Editing a minibinder against a GCN5-related N-acetyltransferase

The surface this minibinder covers, on a GCN5-related N-acetyltransferase from Pseudomonadota, spans helices, strands and loops and mixes acidic side chains with aromatic and aliphatic ones.

Target sequence: MMDLTITKAAVADAREAVRLIALADEDAVMAISGQATLADALARYEQDFARTDVYFGYENVIVARKGALVVGCILSFKGTDEDRYAALDSQGGEFPRESDDDEIYIDSLAVDPDHRGGGIAKQLVRAVIGQAAAQGFTKVSLLADVSKPHLGKLYRSMGFVEVKRMRYLNDEYEKLVFDMTQANTPQGYAT

Starting binder, 64 residues: MPERYRDELTLRQVRILQKIRRAGAREEFLAYLREWARRRFGVRKRPFSYRIFVRDGEQYAEIF

Backbone model:
């Protein structure tokens, strides 16, 4: 059995981490990169992975490894950083925040399809919760697309609860939050 | 006055625009809005200005 290890990403993880991020959110990767093909988009993302002034930079990524193989990643950032990233080259518009300042916000979670079913996603989420606690945050949050119910089911199984639901036209999202100050009972059945 | 085109954005479109902003990808932000306008209104001219705003919980883009 190859042991699973969970570590912060290094810049050297760029190629594998961006491949996994694109599995989770290809249309965002294509839009951000401005490239006509996925291959070119991944190449640009890989170059930018070393940056610390964009939300998807390596400092915001935790990876799961089996030996030398990166098999999963989770991308998260401090809610207090959301506006800082968004202000980089703009005069600011009035966009609704996705995170609150007391949260670590999960943007993306991806597990290599060939390695699913072994609890890797849960271990990555636990690592973010541990990181949040170590940094003095009491909440971890995300927006889950209701059309992809496996994600919501995963997070609810870990004690995340819906605090807000947004529905407009054909889109529906729920905001799920793990609140450490209202943490589950030892049995794990509390909200 | 230049032509103005305004319509609602979907929640997914707002999320993508937010991610582009957080990536510091300003030219790609403008490109996204131009393509949105081309598809929605048939705009052939490249608009130079835009406004993103929220009214009563709904998200709008206006370009000109």
């Amino acid at each position: 059995m190859m042991d699973l290890t969970i570590t912060k990403a290094a810049v050297a993880d760029a190629r594998e981490a961006v491949r996994l991020i694109a599995l989770a959110d290809e249309d965002a990767v294509m839009a951000i990169s401005g490239q006509a093909t996925l291959a070119d988009a991944l190449a640009r993302y890989e170059q930018d992975f070393a940056r610390t002034d964009v939300y998807f930079g390596y400092e915001n990524v935790i990876v799961a490894r089996k030996g030398a193989l990166v098999v999963g990643c989770i991308l998260s950032f401090k809610g207090t950083d959301e506006d800082r990233y968004a202000a980089l080259d703009s005069q600011g518009g009035e966009f609704p925040r996705e995170s609150d300042d007391d949260e670590i916000y999960i943007d993306s979670l991806a597990v290599d399809p060939d390695h699913r079913g072994g609890g890797i996603a849960k271990q990555l989420v636990r690592a973010v919760i541990g990181q949040a606690a170590a940094q003095g945050f009491t909440k971890v949050s995300l927006l889950a697309d209701v059309s992809k119910p496996h994600l919501g089911k995963l997070y609810r199984s870990m004690g995340f609860v819906e605090v807000k639901r947004m529905r407009y036209l054909n889109d529906e999202y729920e905001k799920l939050v793990f609140d450490m100050t209202q943490a589950n009972t030892p049995q794990g059945y509390a909200t | 006055m230049p032509e103005r085109y305004r319509d609602e954005l979907t929640l997914r479109q707002v999320r993508i625009l937010q991610k582009i902003r957080r990536a510091g990808a300003r030219e790609e932000f403008l490109a996204y809005l131009r393509e949105w306008a081309r598809r929605r209104f048939g705009v052939r001219k490249r608009p130079f200005s835009y406004r993103i705003f929220v009214r009563d919980g709904e998200q709008y883009a206006e370009i000109f």

All structures and binding effects here are model predictions, and experiments might disagree. Each variant edits the binder and is compared with the working design, the best one so far.

1. The first variant has alanine in place of Leu11, glutamine in place of Glu28 and tryptophan in place of Tyr50. Leu11 lies against a target patch including Met166, Tyr168 and Tyr173, Glu28 pairs with target Arg44, and Tyr50 has no stable contact. The edits are expected to help, and all are kept. Ala11 covers less of the patch, Gln28 hydrogen-bonds to the backbone of target Ile32, and Trp50 reaches target Ser90. These additions may outweigh the lost contacts.

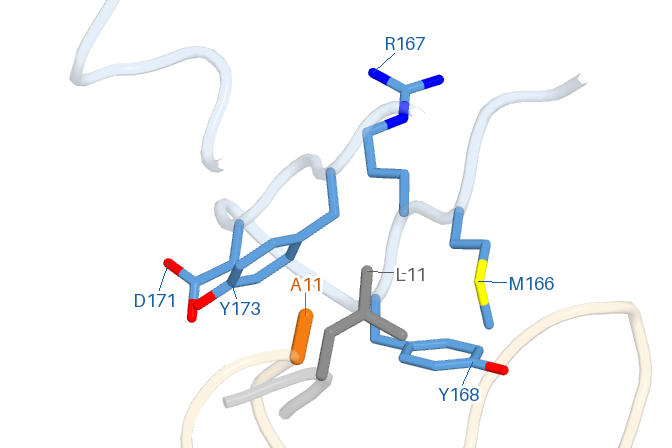
Alanine (orange) in place of binder Leu11 (gray), with target residues including Met166, Tyr168 and Tyr173 in blue. In every panel, a dashed line is a polar contact in that particular model; the text counts only contacts that most of the models share.

2. Next come phenylalanine in place of both Glu8 and Arg22, and arginine in place of Glu58. Both glutamates touch target Leu169, while Arg22, on the first helix, rests against target Tyr55, Phe77 and Tyr85 and forms salt bridges with Glu82, Glu98 and Asp107. This is expected to be a far weaker binder. It cannot be placed reliably on the target, perhaps because a rigid ring fits poorly where arginine's flexible chain lay.

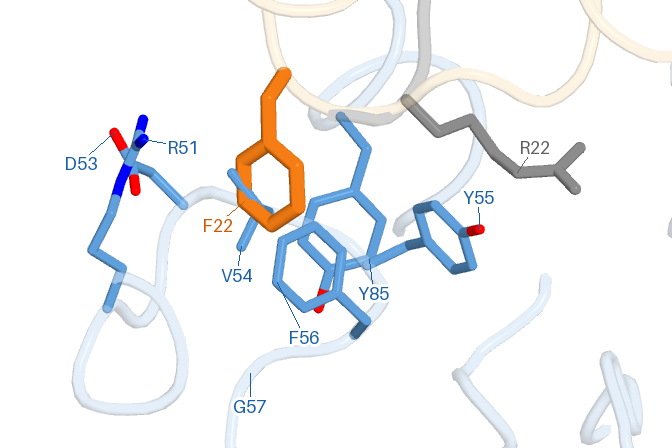
Phenylalanine in place of Arg22, overlaid on the working design's pose near target Tyr55 and Tyr85.

3. Proline goes in place of Arg12, which pairs with target Asp25 and Asp27, and valine in place of Arg22 in its aromatic, acidic pocket. The pair is expected to hurt badly, and no dependable pose emerges. Proline may disturb the helix, and short, branched valine probably cannot span the pocket.

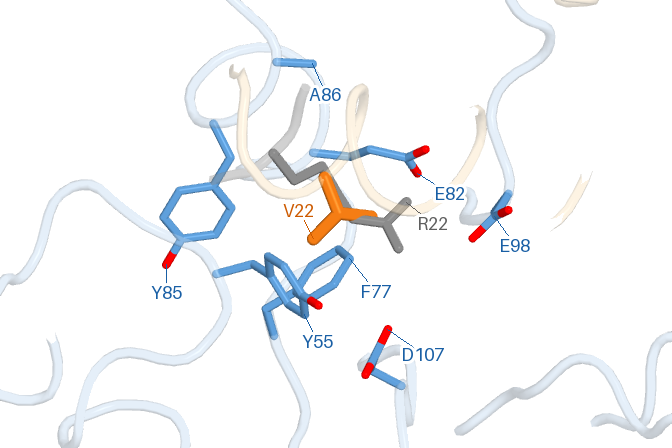
Valine in place of Arg22, overlaid on the working design's pose near target Tyr55, Phe77 and Glu98.

4. This variant puts arginine in place of Thr10, which hydrogen-bonds to target Asp171, and leucine in place of Lys19, which bridges target Asp25 and Asp107. A much weaker binder is expected. Its position is uncertain, but leucine would plausibly leave those aspartates without a positive partner.

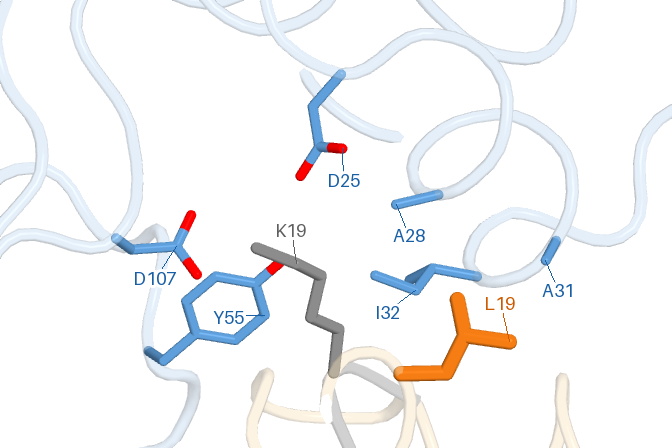
Leucine in place of Lys19, overlaid on the working design's pose near target Asp25 and Asp107.

5. Histidine stands in place of Ile16, beside target Asp27, and asparagine in place of Ile52, which meets target Phe95 and makes backbone hydrogen bonds with Gly92 and Glu94. These edits are expected to hurt greatly. His16 still touches the aspartate, but Asn52 holds no steady contact, suggesting that the binder's second strand has lost its grip on this target loop.

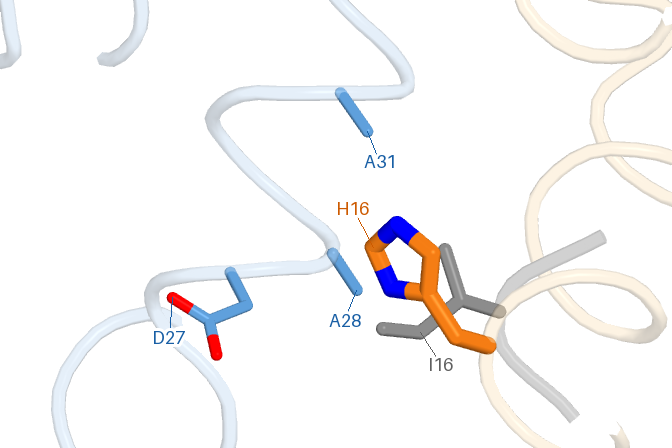
Histidine in place of Ile16, near target Asp27, Ala28 and Ala31.

6. The edits are isoleucine in place of Leu9, glutamate in place of Arg12 and tryptophan in place of Glu58. Leu9 grazes target Leu169, Glu58 bonds to that residue's backbone, and Arg12 pairs with target Asp25 and Asp27. Little change in binding is expected, so the working design stays. Glu12 faces the like charge of target Asp27, but Ile9 gains a backbone bond to target Leu169 and Trp58 leans on target Arg167 and Tyr168, possibly compensating.

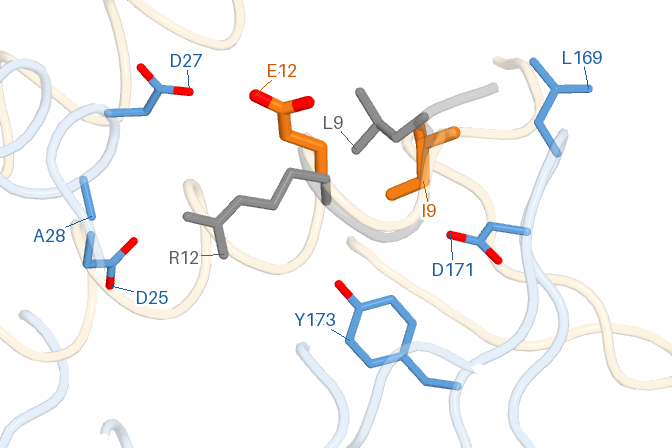
Glutamate in place of Arg12 and isoleucine in place of Leu9, near target Asp27 and Leu169.

7. Three neighbors change: proline in place of Arg21, asparagine in place of Arg22 and glycine in place of Ala23. Arg21 touches target Ala86, Leu88 and Phe95, Arg22 fills its pocket, and Ala23 nestles against target Ile32, Tyr55 and Phe56. The result is expected to be a far weaker binder, with no trustworthy pose. Proline and glycine both tend to destabilize helices, which may undo this segment.

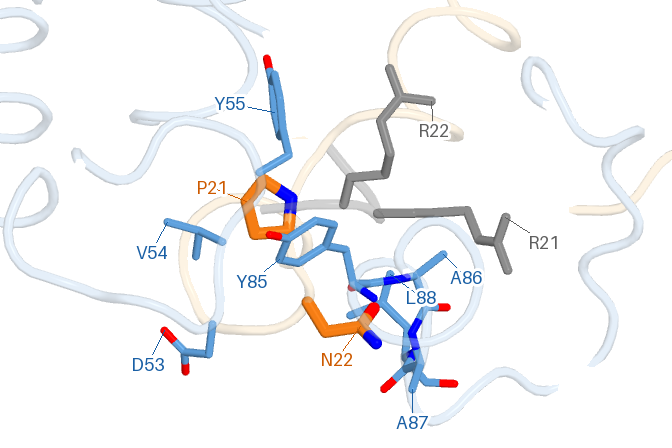
Asparagine in place of Arg22 and proline in place of Arg21, overlaid on the working design's pose near target Tyr55, Tyr85 and Ala86.

8. Here valine is in place of Glu8, lysine in place of Arg12 and glutamate in place of Lys19. Glu8 touches target Leu169, and the two basic residues between them engage target Asp25, Asp27 and Asp107. The combination is expected to hurt severely. Val8 makes no lasting contact, and Lys12 keeps the bridge to target Asp27. Glu19 hydrogen-bonds to target Tyr55 but sits close to Asp25 and Asp107, making charge repulsion a likely contributor.

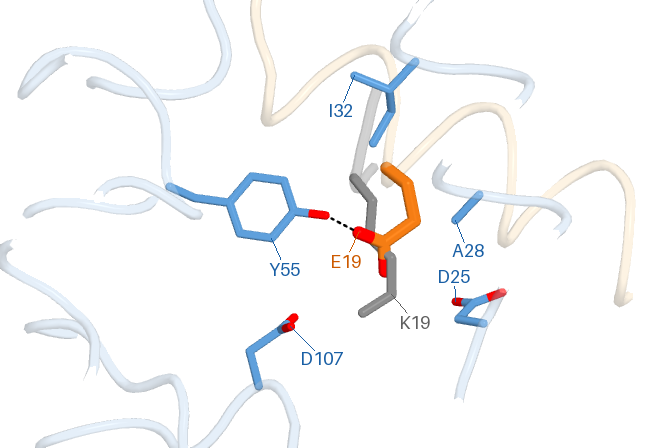
Glutamate in place of Lys19, near target Asp25, Tyr55 and Asp107.

9. This variant carries glutamine in place of Arg15, methionine in place of Arg22 and arginine in place of Val54. Arg15 pairs with target Glu98 and touches Tyr105, Leu143 and Tyr173; Arg22 occupies its pocket; Val54 skims target Glu94. Binding is expected to stay about level, and the edits are dropped. Gln15 hydrogen-bonds to target Tyr173, and Arg54 to target Glu94 and Tyr168. Met22 keeps the aromatic contacts and the backbone bond to target Tyr55, suggesting that a long, flexible side chain can serve without a charge, at least in this company.

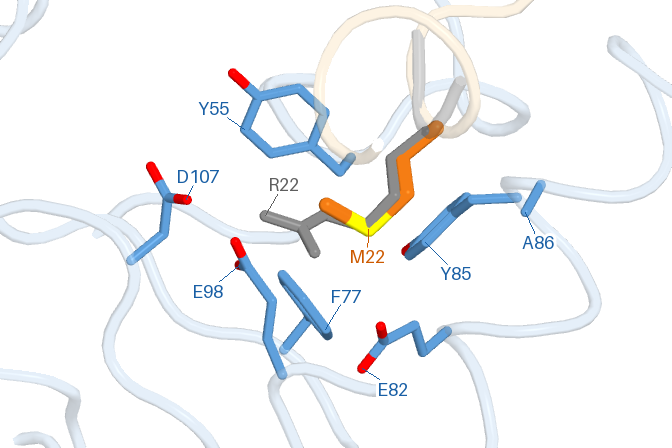
Methionine in place of Arg22, near target Tyr55, Phe77 and Tyr85.

10. Glutamine in place of Arg15 returns, with asparagine in place of Gln18 and threonine in place of Gln59. Arg15 bridges to target Glu98, Gln18 touches target Phe95 and Pro96, and Gln59 meets target Glu94 and Tyr168. A stronger binder is expected, and it becomes the working design. Gln15 bonds to target Tyr173, Asn18 adds a hydrogen bond to target Glu98, and Thr59 rests on target Pro96 and Tyr168. The shorter side chains may fit the target loop more snugly.

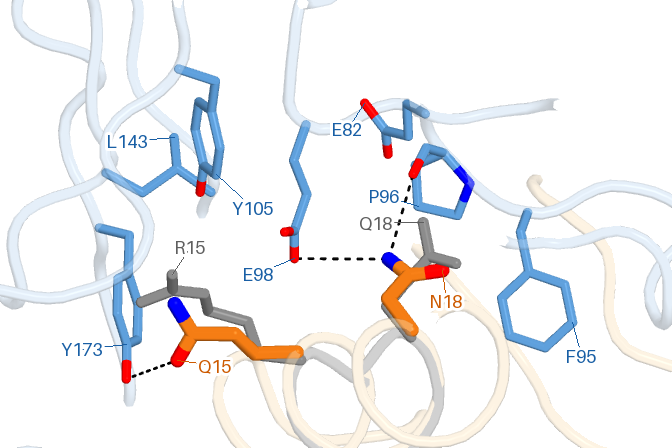
Glutamine in place of Arg15 and asparagine in place of Gln18, near target Pro96, Glu98 and Tyr173.

11. Tyrosine goes in place of both Ile16, which brushes target Asp27 and Ala31, and Asn18, which bonds to target Pro96 and Glu98. This is expected to hurt a great deal. Tyr16 gains a hydrogen bond to target Asp27, but Tyr18 lacks the one to target Glu98, and binder Arg12 and Arg22 lose their bridges to target Asp25 and Glu82, respectively. The bulky rings may push the helix out of position.

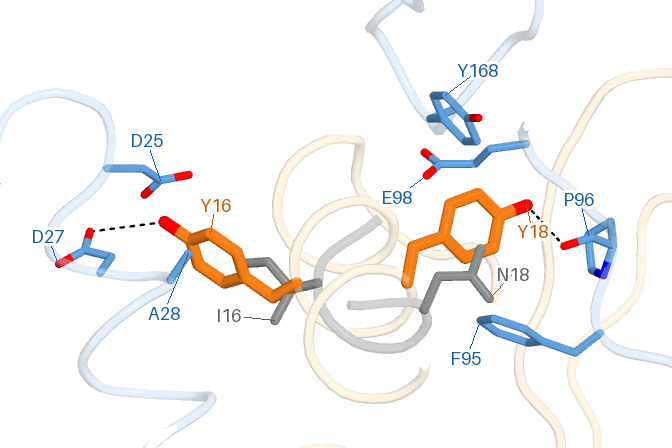
Tyrosine in place of Asn18 and Ile16, near target Asp27, Phe95 and Glu98.

12. Leucine in place of Ala11 and arginine in place of Gln15 restore starting residues, alongside alanine in place of Phe29. Ala11 and Gln15 both touch target Tyr173, and Phe29 lies against target Phe95. The variant is expected to be a weaker binder. Leu11 and Arg15 regain most of their original contacts, but Ala29 falls short of the target, and binder Gln28 loses its bonds to target Ile32 and Ser33. Removing the ring may unsettle the second helix, though that edit is not tested alone.

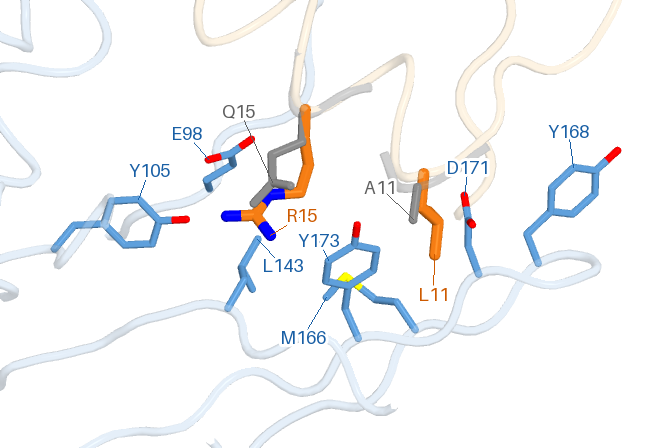
Leucine in place of Ala11 and arginine in place of Gln15, near target Glu98, Tyr168 and Tyr173.

13. Serine comes in place of Asn18, which contacts target Phe95, Pro96 and Glu98, and asparagine in place of Trp50, which lies on target Gln91. Together they are expected to hurt. Ser18 touches only target Glu98 and Asn50 finds no steady partner, so thinner coverage of the loop is a plausible cause.

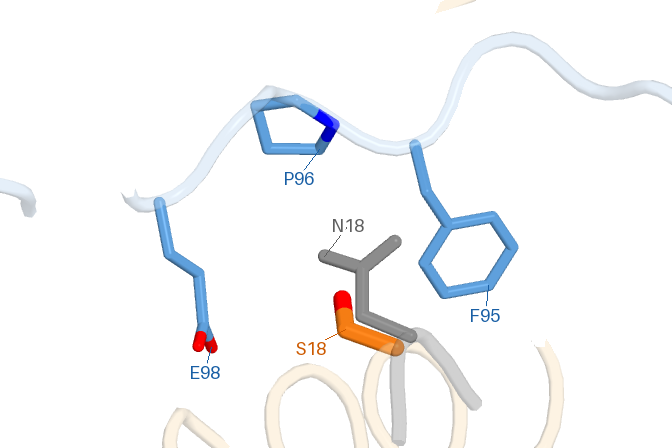
Serine in place of Asn18, near target Phe95, Pro96 and Glu98.

14. Tyrosine in place of Glu8 accompanies glutamine in place of Gly24. Glu8 rests on target Tyr168 and Leu169, while Gly24 hardly reaches target Tyr85. The expectation is a weaker binder. Tyr8 keeps only target Leu169, while Gln24 gains target Val54 and a bond to the Tyr85 backbone. The contacts do not clearly explain the decline.

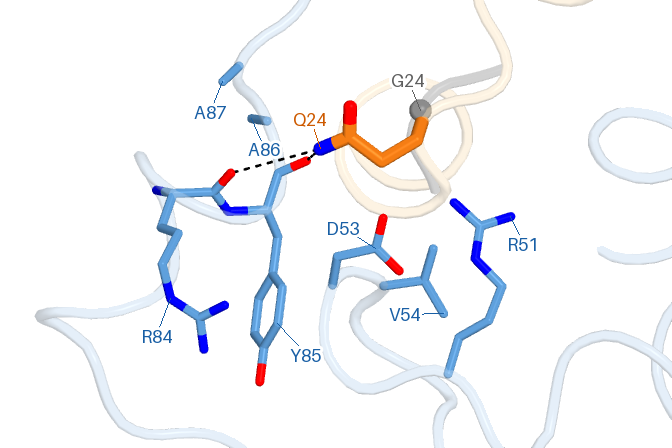
Glutamine in place of Gly24, near target Val54 and Tyr85.

15. Glutamine goes in place of Glu8, still against target Tyr168 and Leu169, and arginine in place of Glu58, which grazes target Arg167 and Tyr168. The edits are expected to help and are carried forward. Gln8 touches only target Tyr168, and Arg58 has no persistent contact, with mixed gains and losses elsewhere. Direct contacts explain little, but a more positive binder may suit this acidic surface.

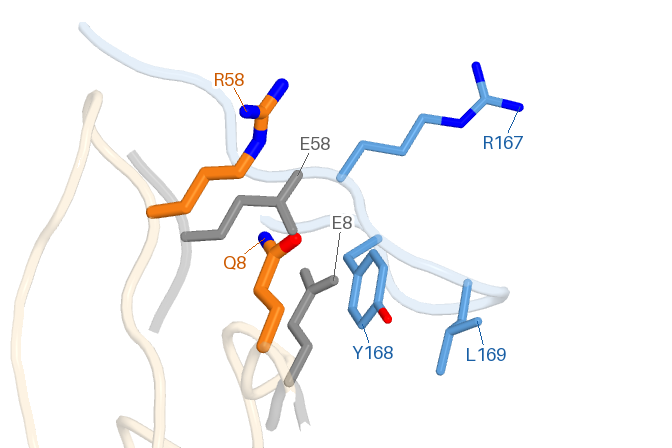
Glutamine in place of Glu8 and arginine in place of Glu58, near target Arg167, Tyr168 and Leu169.

16. This variant has aspartate in place of Asn18, lysine in place of Arg22 and valine in place of Ala23. Asn18 meets target Pro96 and Glu98, Arg22 fills its pocket, and Ala23 abuts target Ile32, Tyr55 and Phe56. It is expected to be a much weaker binder and has no reliable pose. Aspartate may repel target Glu98, valine may crowd its site, and lysine may not reproduce arginine's fit.

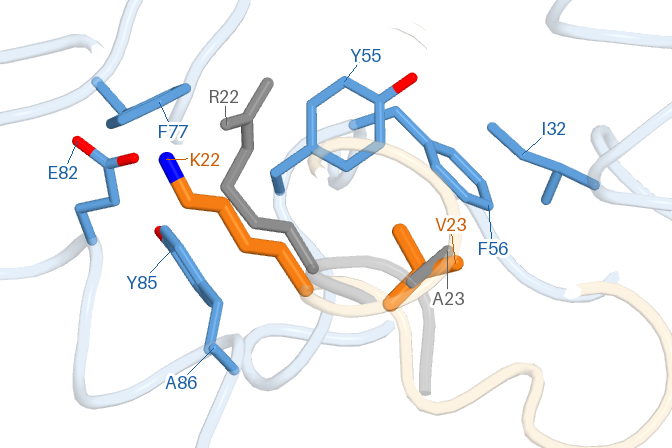
Lysine in place of Arg22 and valine in place of Ala23, overlaid on the working design's pose near target Ile32, Tyr55 and Phe56.

The best design is variant 15, which includes the edits of variants 1 and 10. Its interface is confidently modelled, and it is expected to be a far stronger binder than the start.

Final sequence: MPERYRDQLTARQVQILNKIRRAGAREQFLAYLREWARRRFGVRKRPFSWRIFVRDGRTYAEIF

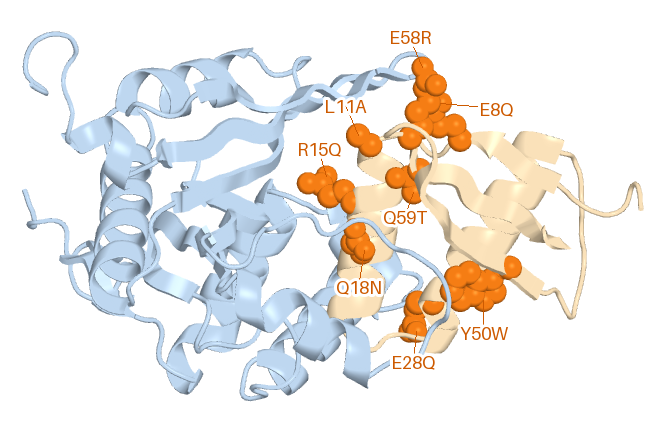
The final complex, with the target pale blue, the binder pale orange and side chains that differ from the start as orange spheres.

The predictions favor a binder whose first helix carries the interface, although grouped edits make each preference an inference. They favor a positive side chain at 19, beside target Asp25 and Asp107, and a long one at 22 against target Tyr55, Phe77 and Tyr85, where arginine serves and methionine appears tolerated. Small alanine suits position 23, and medium, polar asparagine suits 18.

Around the target's Phe95 loop, they favor hydrophobic support from binder Phe29, Trp50 and Ile52. Elsewhere they lean away from acidic residues, toward binder Gln8, Gln28 and Arg58. They disfavor negative charge at 18 or 19, bulky rings at 16, 18 or 22, short side chains at 22, and proline or glycine within the first helix.